Biochemist: A phenylalanine at the end of a helix marks this site on the phage XkdN-like protein, with a glycine-rich loop beside it and methionine-bearing helices nearby. The binder is a nanobody.

Target sequence: MTQGFDEELESKEEEDKVVSLEEKKKRRPFAYWEVGGQTYKMKLTTQNICRLEDKFKTSLLNVLFGAGSVPPLSVMLTITQAAMLPYNHKIKYEGVQALFDKYCEEGGTQMTFMTDVFMEIYKVSGFFTEDQAEEMDKRLEEAKDQM

Starting nanobody: EVQLVESGGGVVQPGGSLRLSCAASGFTFDDYPVYWYRQAAGIERELIASIIFFGVTTYVKSVKGRFTISRDNSENTMYLQMNSLRAEDTGLYYCAKSEGALVWLLGKRAEEYLYWGQGTLVTVSS

Predicted starting complex, target first:
């Protein structure tokens, strides 16, 4: 499985214009990542979902729920990069890695990243209904209460 | 192929204890979510305890503090230690396992992705 999403940067300028126009419509909700004193807006476009699925050779739901362990960090950061691109037009994979390092310096962990940042991307990107996302929130709160 | 076999059920007095076991064959528990469900007569199965990603355990309120879920990967077995048993704990207890580490997040839909045992009966009565 290849790392990163940098190869999509070269076509990004035309996509940036289209995505910027949609942002002016102020569609909600979005996922947000607070790190390094900044707040990064995130949502997967349909196009980037399809590109990620071509890259991973499987559905993004299978990345999340398929057989195996939790997604590797490299996979989570690649998806996060793709979700950030519409709103951070030139973000590179190495930039996302640097943000993750800073997140950990600020008290984050791979576990909290997965639960508080990565899963939020799925919840806002059309994979679940609001009721399903609410149920996931309840499950996550129960797990945090047991820790 | 994939089999889960529960044992340790029986008849016990209120306030008593039981330890349920669930032996797996055909795959290993390792990092995958594992669950205990129970079913009282006339009621749908309910999730009562789980071990999920990163070894985090969860319990429903009715059993928290009384039941402990655990697993022994070297024996490919998980357990449910049940203490301070009450009449309302009577039911058929099922172990279950999923192949996906995050399937637990699907809530009720997670049940579509589980491998189930046949159950072991626990009766709490005087």
């Amino acid at each position: 499985m290849t790392q990163g999403f940098d190869e999509e940067l070269e076509s990004k300028e035309e996509e940036d214009k289209v995505v910027s126009l949609e942002e002016k419509k102020k569609r909600r909700p979005f996922a947000y990542w607070e790190v390094g004193g900044q707040t990064y807006k995130m949502k997967l476009t349909t196009q980037n979902i399809c590109r990620l699925e071509d890259k991973f050779k499987t559905s993004l739901l299978n990345v999340l729920f398929g057989a195996g362990s939790v997604p590797p960090l490299s996979v989570m950061l690649t998806i996060t990069q793709a979700a950030m691109l519409p709103y951070n037009h030139k973000i590179k994979y190495e930039g996302v890695q640097a943000l993750f390092d800073k997140y950990c310096e600020e008290g984050g962990t791979q576990m909290t990243f997965m639960t508080d940042v990565f899963m939020e991307i799925y919840k806002v990107s059309g994979f679940f209904t609001e009721d399903q996302a609410e149920e996931m929130d309840k499950r996550l709160e129960e797990a945090k209460d047991q820790m | 192929e994939v089999q889960l076999v529960e044992s340790g059920g029986g008849v016990v007095q209120p306030g008593g204890s039981l330890r349920l076991s669930c032996a797996a064959s055909g795959f290993t528990f390792d990092d995958y979510p594992v669950y205990w469900y129970r079913q009282a007569a006339g009621i749908e199965r309910e999730l009562i305890a789980s071990i999920i990603f990163f070894g985090v355990t969860t319990y429903v309120k009715s059993v928290k503090g009384r039941f402990t879920i655990s697993r022994d990967n070297s024996e490919n077995t998980m357990y449910l230690q049940m203490n301070s048993l009450r009449a309302e704990d009577t039911g058929l207890y099922y172990c279950a396992k999923s192949e996906g580490a995050l399937v637990w997040l699907l809530g009720k839909r997670a049940e579509e992705y589980l491998y189930w045992g046949q159950g072991t009966l626990v009766t709490v009565s005087s």

How do they meet?

Structural biologist: The structures and binding changes all come from computational prediction, with nothing measured at the bench. Numbering is sequential along each chain, not by an antibody scheme. That phenylalanine, target F65, meets L102, V103 and L106 of the binder's CDR3 loop, while CDR2 lies against target M111, M114, A143 and M147. Each round mutates the parent sequence, meaning the best binder so far.

Biochemist: Is F54Y+L105N likely to hurt the interaction?

Structural biologist: Yes, the predicted loss is large. In the parent, binder F54 rests on target M111, and binder L105 sits among target M119, M136 and L140. The variant has no reliable pose. A polar asparagine plausibly suits that greasy patch poorly, but the tyrosine may share the blame.

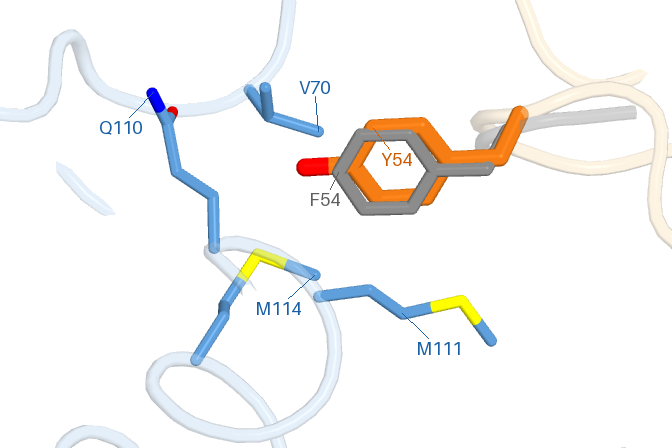
F54Y overlaid on the parent pose near target V70, M111 and M114, with the old side chain gray, the new one orange and target residues blue. Here and below, any dashes link polar atoms that lie close in one sampled model; a bond that most other predictions lack is treated as absent in the text.

Biochemist: Is T58I a gain or a loss?

Structural biologist: A predicted gain, so it enters the parent sequence. In CDR2, threonine only grazes target Q146, whereas isoleucine packs against both E142 and Q146, probably using the carbon stems of those polar side chains. Binder W104 also trades target L140 for E142.

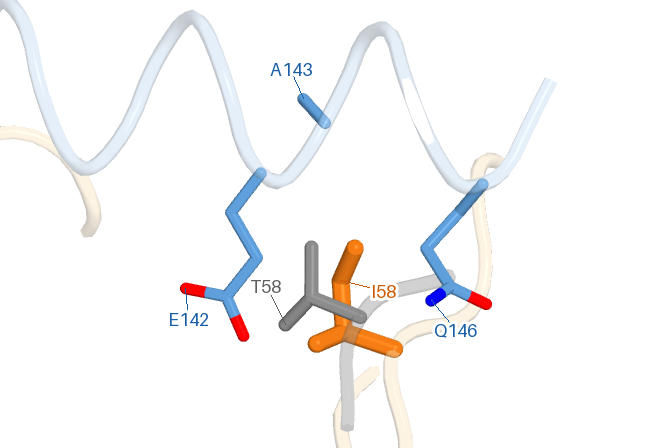
T58I beside target E142, A143 and Q146.

Biochemist: How would you label L106D: gain, loss or neutral?

Structural biologist: A large predicted loss. Binder L106 leans on target F65, and with aspartate there the nanobody cannot be placed confidently. The likely cost is putting a charge against a hydrophobic ring.

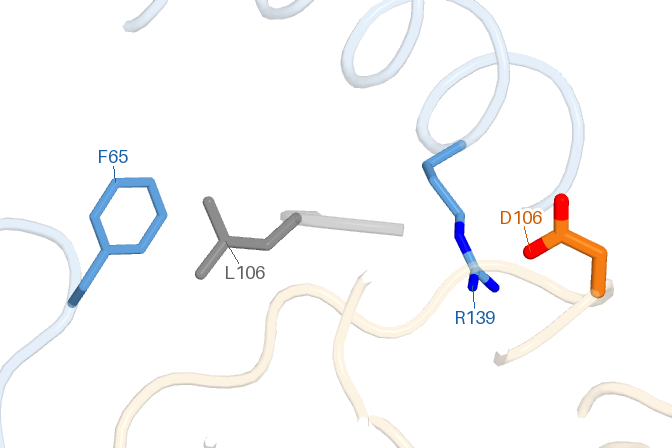
L106D overlaid on the parent pose, with target F65 and R139.

Biochemist: Would T57K+W104Y weaken binding?

Structural biologist: No, it is predicted to help, and both mutations carry forward. Binder W104 lies against target R139, E142 and A143. Tyrosine keeps the R139 packing and adds a backbone hydrogen bond to it, plus a hydrogen bond to E142. Binder position 57 just brushes target Q146 either way, so tyrosine seems the likelier contributor, though it is not isolated. Elsewhere, binder I52 gains target A143 and binder V56 loses target M147.

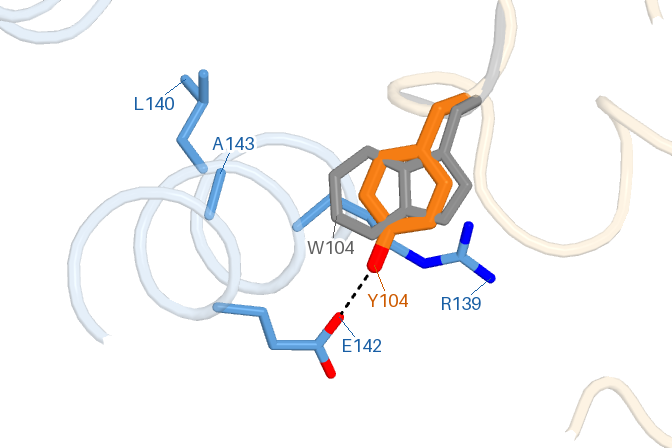
W104Y among target R139, L140, E142 and A143.

Biochemist: Does G107L come out as a gain or a loss?

Structural biologist: A heavy loss in the prediction, with no dependable pose. Binder G107 sits just within reach of target E135 and R139. CDR3 may need glycine's small size or backbone freedom here.

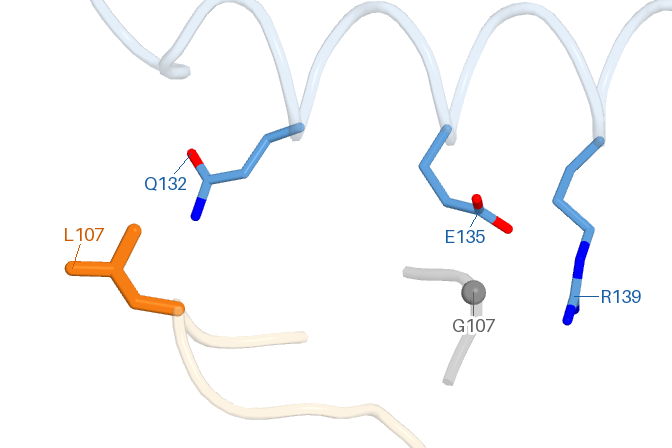
G107L superimposed on the parent pose, near target Q132, E135 and R139.

Biochemist: Gain, loss or neutral for I52F+K57Q+E99A+G107Q?

Structural biologist: Loss, computed to be large. In the parent, binder I52 touches target A143, binder E99 bonds backbone to backbone with target G68, and the other two make little contact. The variant has no trustworthy placement. Replacing G107 is again suspect, but four mutations obscure the cause.

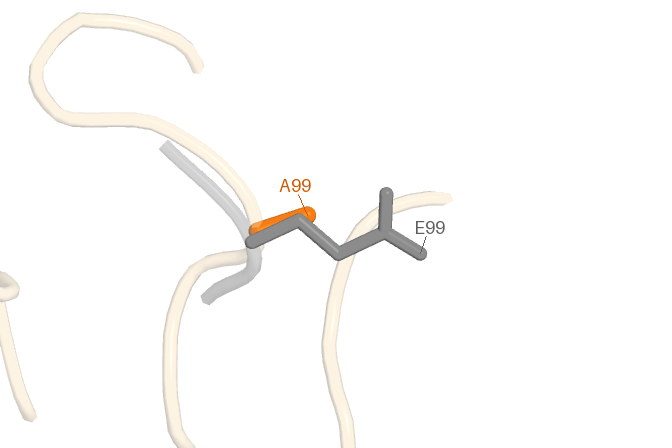
E99A, with no target residue near enough to draw.

Biochemist: Is V56L+G100R likely to do harm?

Structural biologist: Yes, predicted binding is far worse. Binder V56 fits against target M111, A143 and Q146, while leucine meets A143 and M147. Arginine adds packing on target F65 and G66 that glycine lacks. However, binder I52 and F53 lose target A143 and M111 respectively, and the bond from binder E99 to target G68 disappears. The longer leucine may displace its neighbours.

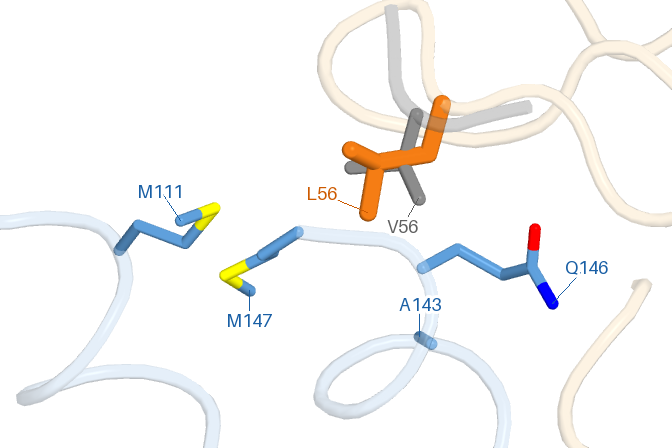
V56L with target M111, A143, Q146 and M147.

Biochemist: Which way does I58F+G100S+Y104W+R109D go?

Structural biologist: Toward a predicted loss. Binder F58 keeps isoleucine's partners, S100 hydrogen-bonds to the backbone of target F65, and binder D109 bonds to target Q132. Against that, tryptophan gives up tyrosine's bond to target E142, and binder I52 and F53 lose packing. The new contacts apparently fail to compensate.

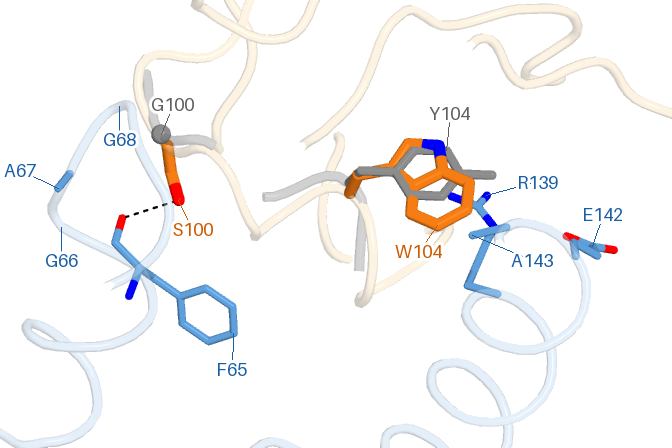
Y104W+G100S with target F65, G66, R139 and E142.

Biochemist: What label does V103I get?

Structural biologist: A large predicted loss, without a credible pose. Binder V103 only skims target F65 in this parent, so the contacts do not explain why one extra carbon costs so much.

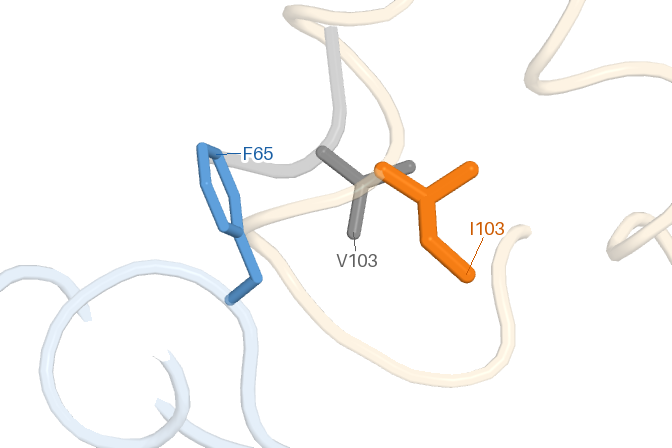
V103I laid over the parent pose beside target F65.

Biochemist: Should F54S+E99D+A101K+L106I hurt the interaction?

Structural biologist: Yes, severely, by the prediction, and no clear pose emerges. In the parent, binder F54 covers target M111 and M114, binder E99 and A101 bond to the backbone of target G68, and binder L106 meets target F65. Removing a ring or crowding that target loop with lysine could each be costly.

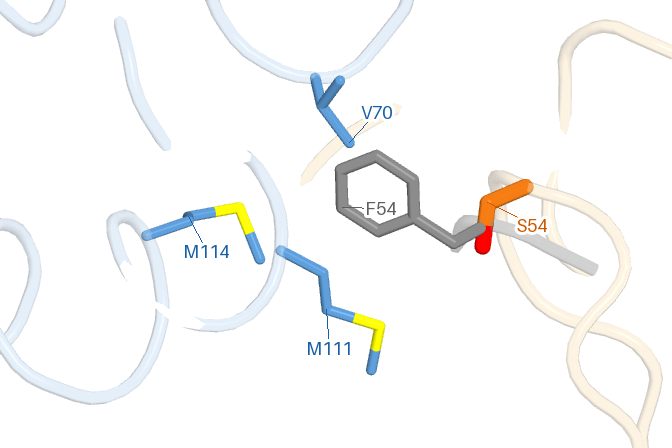
F54S overlaid on the parent pose, with target V70, M111 and M114.

Biochemist: Is F53M+Y104L+K108E+R109H a gain or a loss?

Structural biologist: A large computed loss, with the placement uncertain. Binder F53 normally contacts target M111, M114 and A143, while binder K108 and R109 are peripheral. Leucine cannot reproduce the tyrosine side chain's bond to target E142, which may be part of the cost.

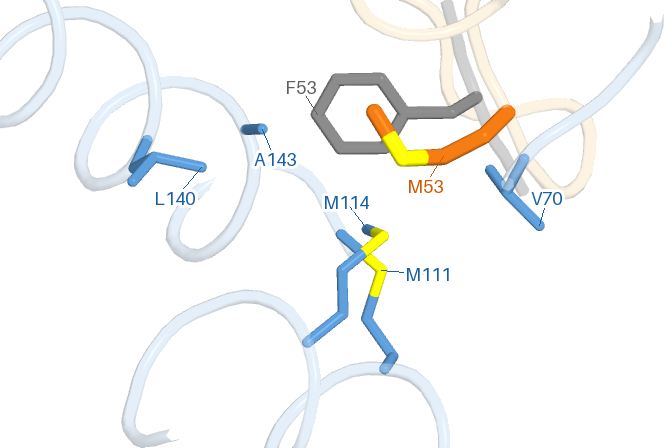
F53M among target V70, M111, M114, L140 and A143.

Biochemist: How would you classify E99D+G100R+V103I+R109D?

Structural biologist: As a predicted gain, and all four join the parent sequence. Where glycine hardly reaches the target, binder R100 packs along target F65 and G66 and hydrogen-bonds to the F65 backbone. Binder D99 preserves the backbone bond to target G68. Binder positions 103 and 109 still only graze target F65 and Q132, and CDR2 sheds some packing on target M111 and A143.

Each mutation has already appeared in a losing variant, V103I on its own, so context matters. Unlike in V56L+G100R, arginine here makes its hydrogen bond while the G68 bond survives, which may explain the difference.

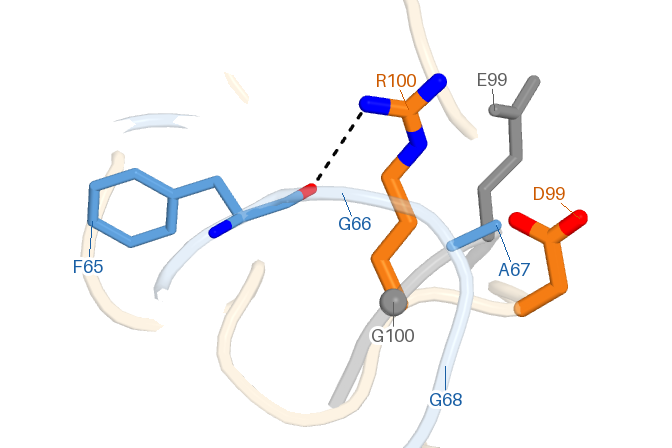
G100R+E99D along target F65, G66, A67 and G68.

Biochemist: Is Y32S+L105W likely to weaken binding?

Structural biologist: Yes, it is predicted to. Binder Y32, in CDR1, rests on target G68, whereas serine finds no steady partner. At binder position 105, tryptophan keeps target M119 and R139 but exchanges L140 for T115 and M147. Binder F54 also loses target V70 and M114, perhaps because the larger ring rearranges the interface.

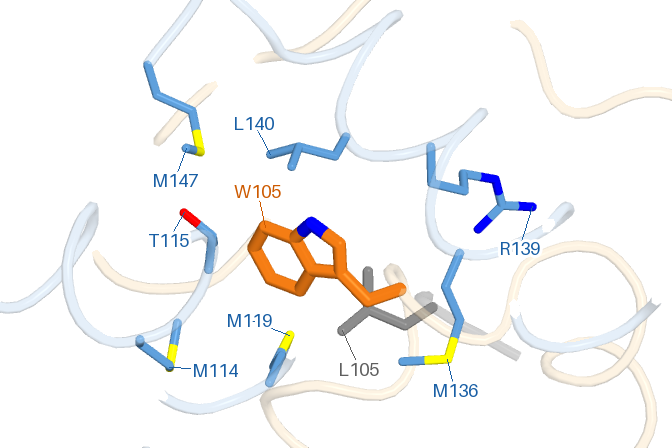
L105W with target T115, M119, R139, L140 and M147.

Biochemist: Gain or loss for D99F+R100Y+L105I+L106F?

Structural biologist: A steep predicted loss. Binder F106 adds target F128 and M136, and binder I105 swaps target M119 for M136. Yet binder positions 99, 100 and 101 all lose their hydrogen bonds to the target backbone, and L102 comes off target F65. Extra hydrophobic bulk seems a poor substitute for that pairing.

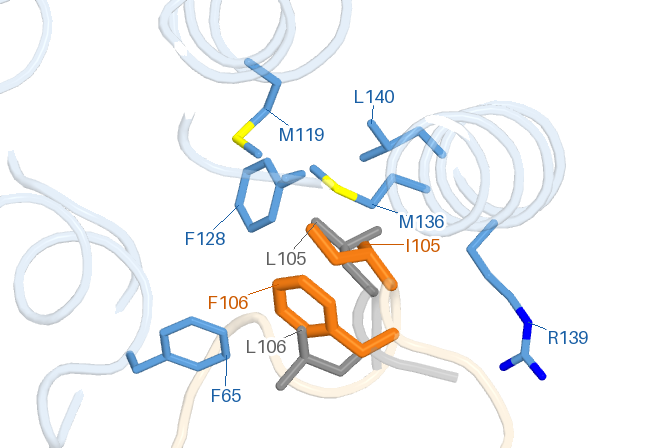
L105I+L106F among target F65, M119, F128, M136 and L140.

Biochemist: Is I52L+F54Y+V56A+R100Q a gain, a loss or neutral?

Structural biologist: A loss, modelled as large. Binder Q100 retains arginine's contacts, but A56 no longer packs against target Q146 and M147, binder Y54 loses target V70, and binder position 52 loses its faint touch on target A143. Thinner CDR2 packing is a reasonable explanation.

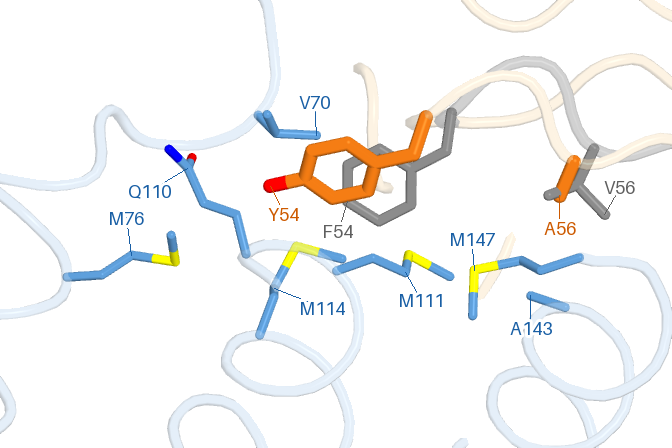
F54Y+V56A near target V70, M111, M114, A143 and M147.

Biochemist: Would L102T+Y104W hurt?

Structural biologist: Yes, expected binding falls sharply, with no settled pose. Binder L102 nestles against target L64, F65 and M114, where threonine would be shorter and more polar. Earlier designs dock with W104, so I suspect L102T more, although tyrosine's bond to target E142 is also at stake.

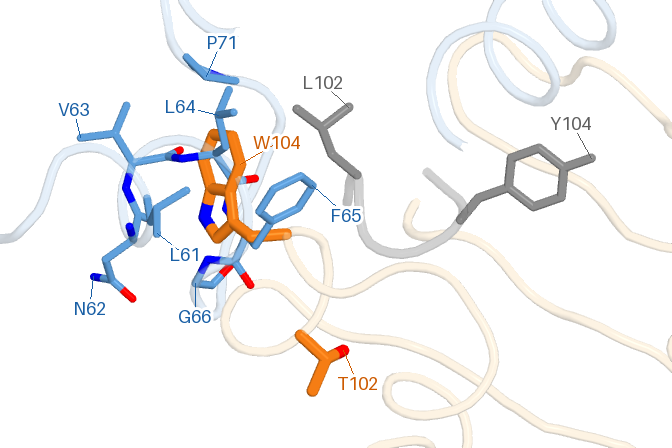
Y104W+L102T superimposed on the parent pose, with target L64, F65, G66 and P71.

Biochemist: Do you read R100L+G107L as a gain or a loss?

Structural biologist: A large predicted loss. Binder L100 still lies on target F65 and G66 but lacks arginine's hydrogen bond. Binder L107 gains a backbone hydrogen bond to target E135, and binder L106 finds more packing, while D99 and A101 both lose their bonds to target G68. CDR3 appears to shift toward the helix at the loop's expense.

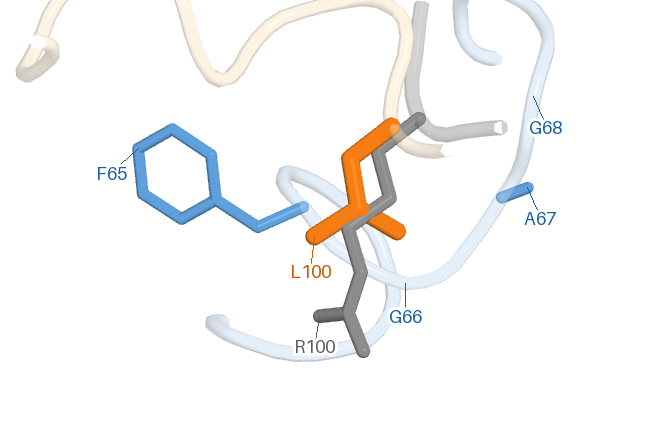
R100L beside target F65, G66, A67 and G68.

Biochemist: And your label for I103T+Y104N?

Structural biologist: Loss, by a wide predicted margin, and the pose is unresolved. Binder I103 has only glancing contact with target F65, whereas binder Y104 engages target R139 and E142. Asparagine is probably too short to do both jobs, though position 103 can be sensitive too.

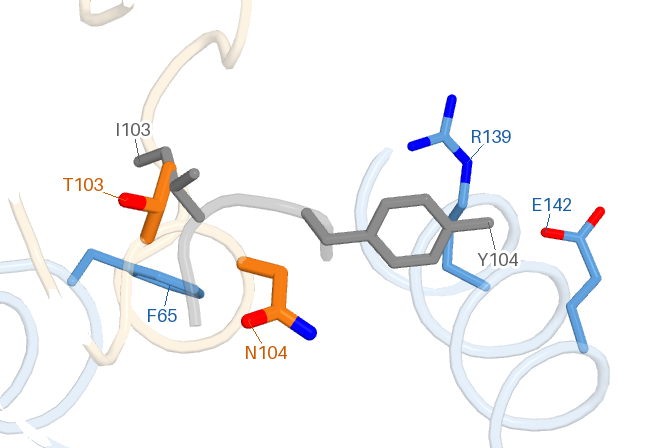
Y104N+I103T laid over the parent pose, with target F65, R139 and E142.

Biochemist: Which design is best overall?

Structural biologist: The one carrying T57K+T58I+E99D+G100R+V103I+W104Y+R109D. Its predicted binding is far better than the starting nanobody's, and its interface is modelled with confidence.

Final sequence: EVQLVESGGGVVQPGGSLRLSCAASGFTFDDYPVYWYRQAAGIERELIASIIFFGVKIYVKSVKGRFTISRDNSENTMYLQMNSLRAEDTGLYYCAKSDRALIYLLGKDAEEYLYWGQGTLVTVSS

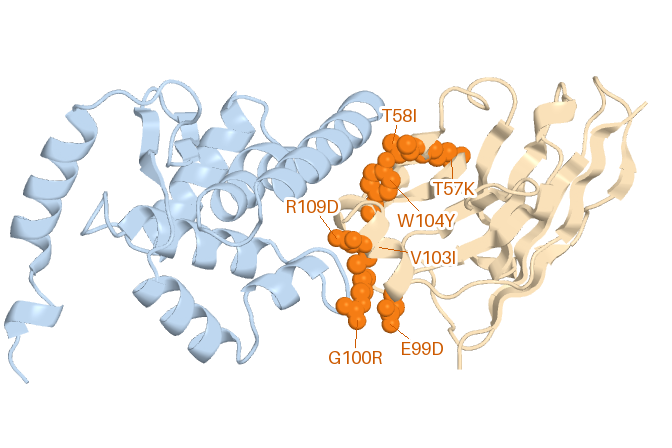
The whole final complex, with the target pale blue, the binder pale orange and side chains that differ from the start as orange spheres.

Biochemist: What does this target want from a binder?

Structural biologist: The predictions favor a hydrophobic centre flanked by hydrogen bonds. Binder leucines 102 and 106 hold target F65, and binder L105 meets target M119, R139 and L140. Binder F53 and F54 cover the patch around target M114, while V56 and I58 supply modest aliphatic side chains near target Q146. On one flank, the backbones of binder 99 and 101 pair with target G68, and binder R100 bonds to the target F65 backbone. On the other, binder Y104 offers a ring to target R139 and a hydrogen bond to E142.

They disfavor polar replacements for those leucines, replacing binder G107, resizing V56, and extra packing that costs the bonds to target G68. Much of that evidence comes from combined mutations, and a mutation that loses alone can still belong to a better design.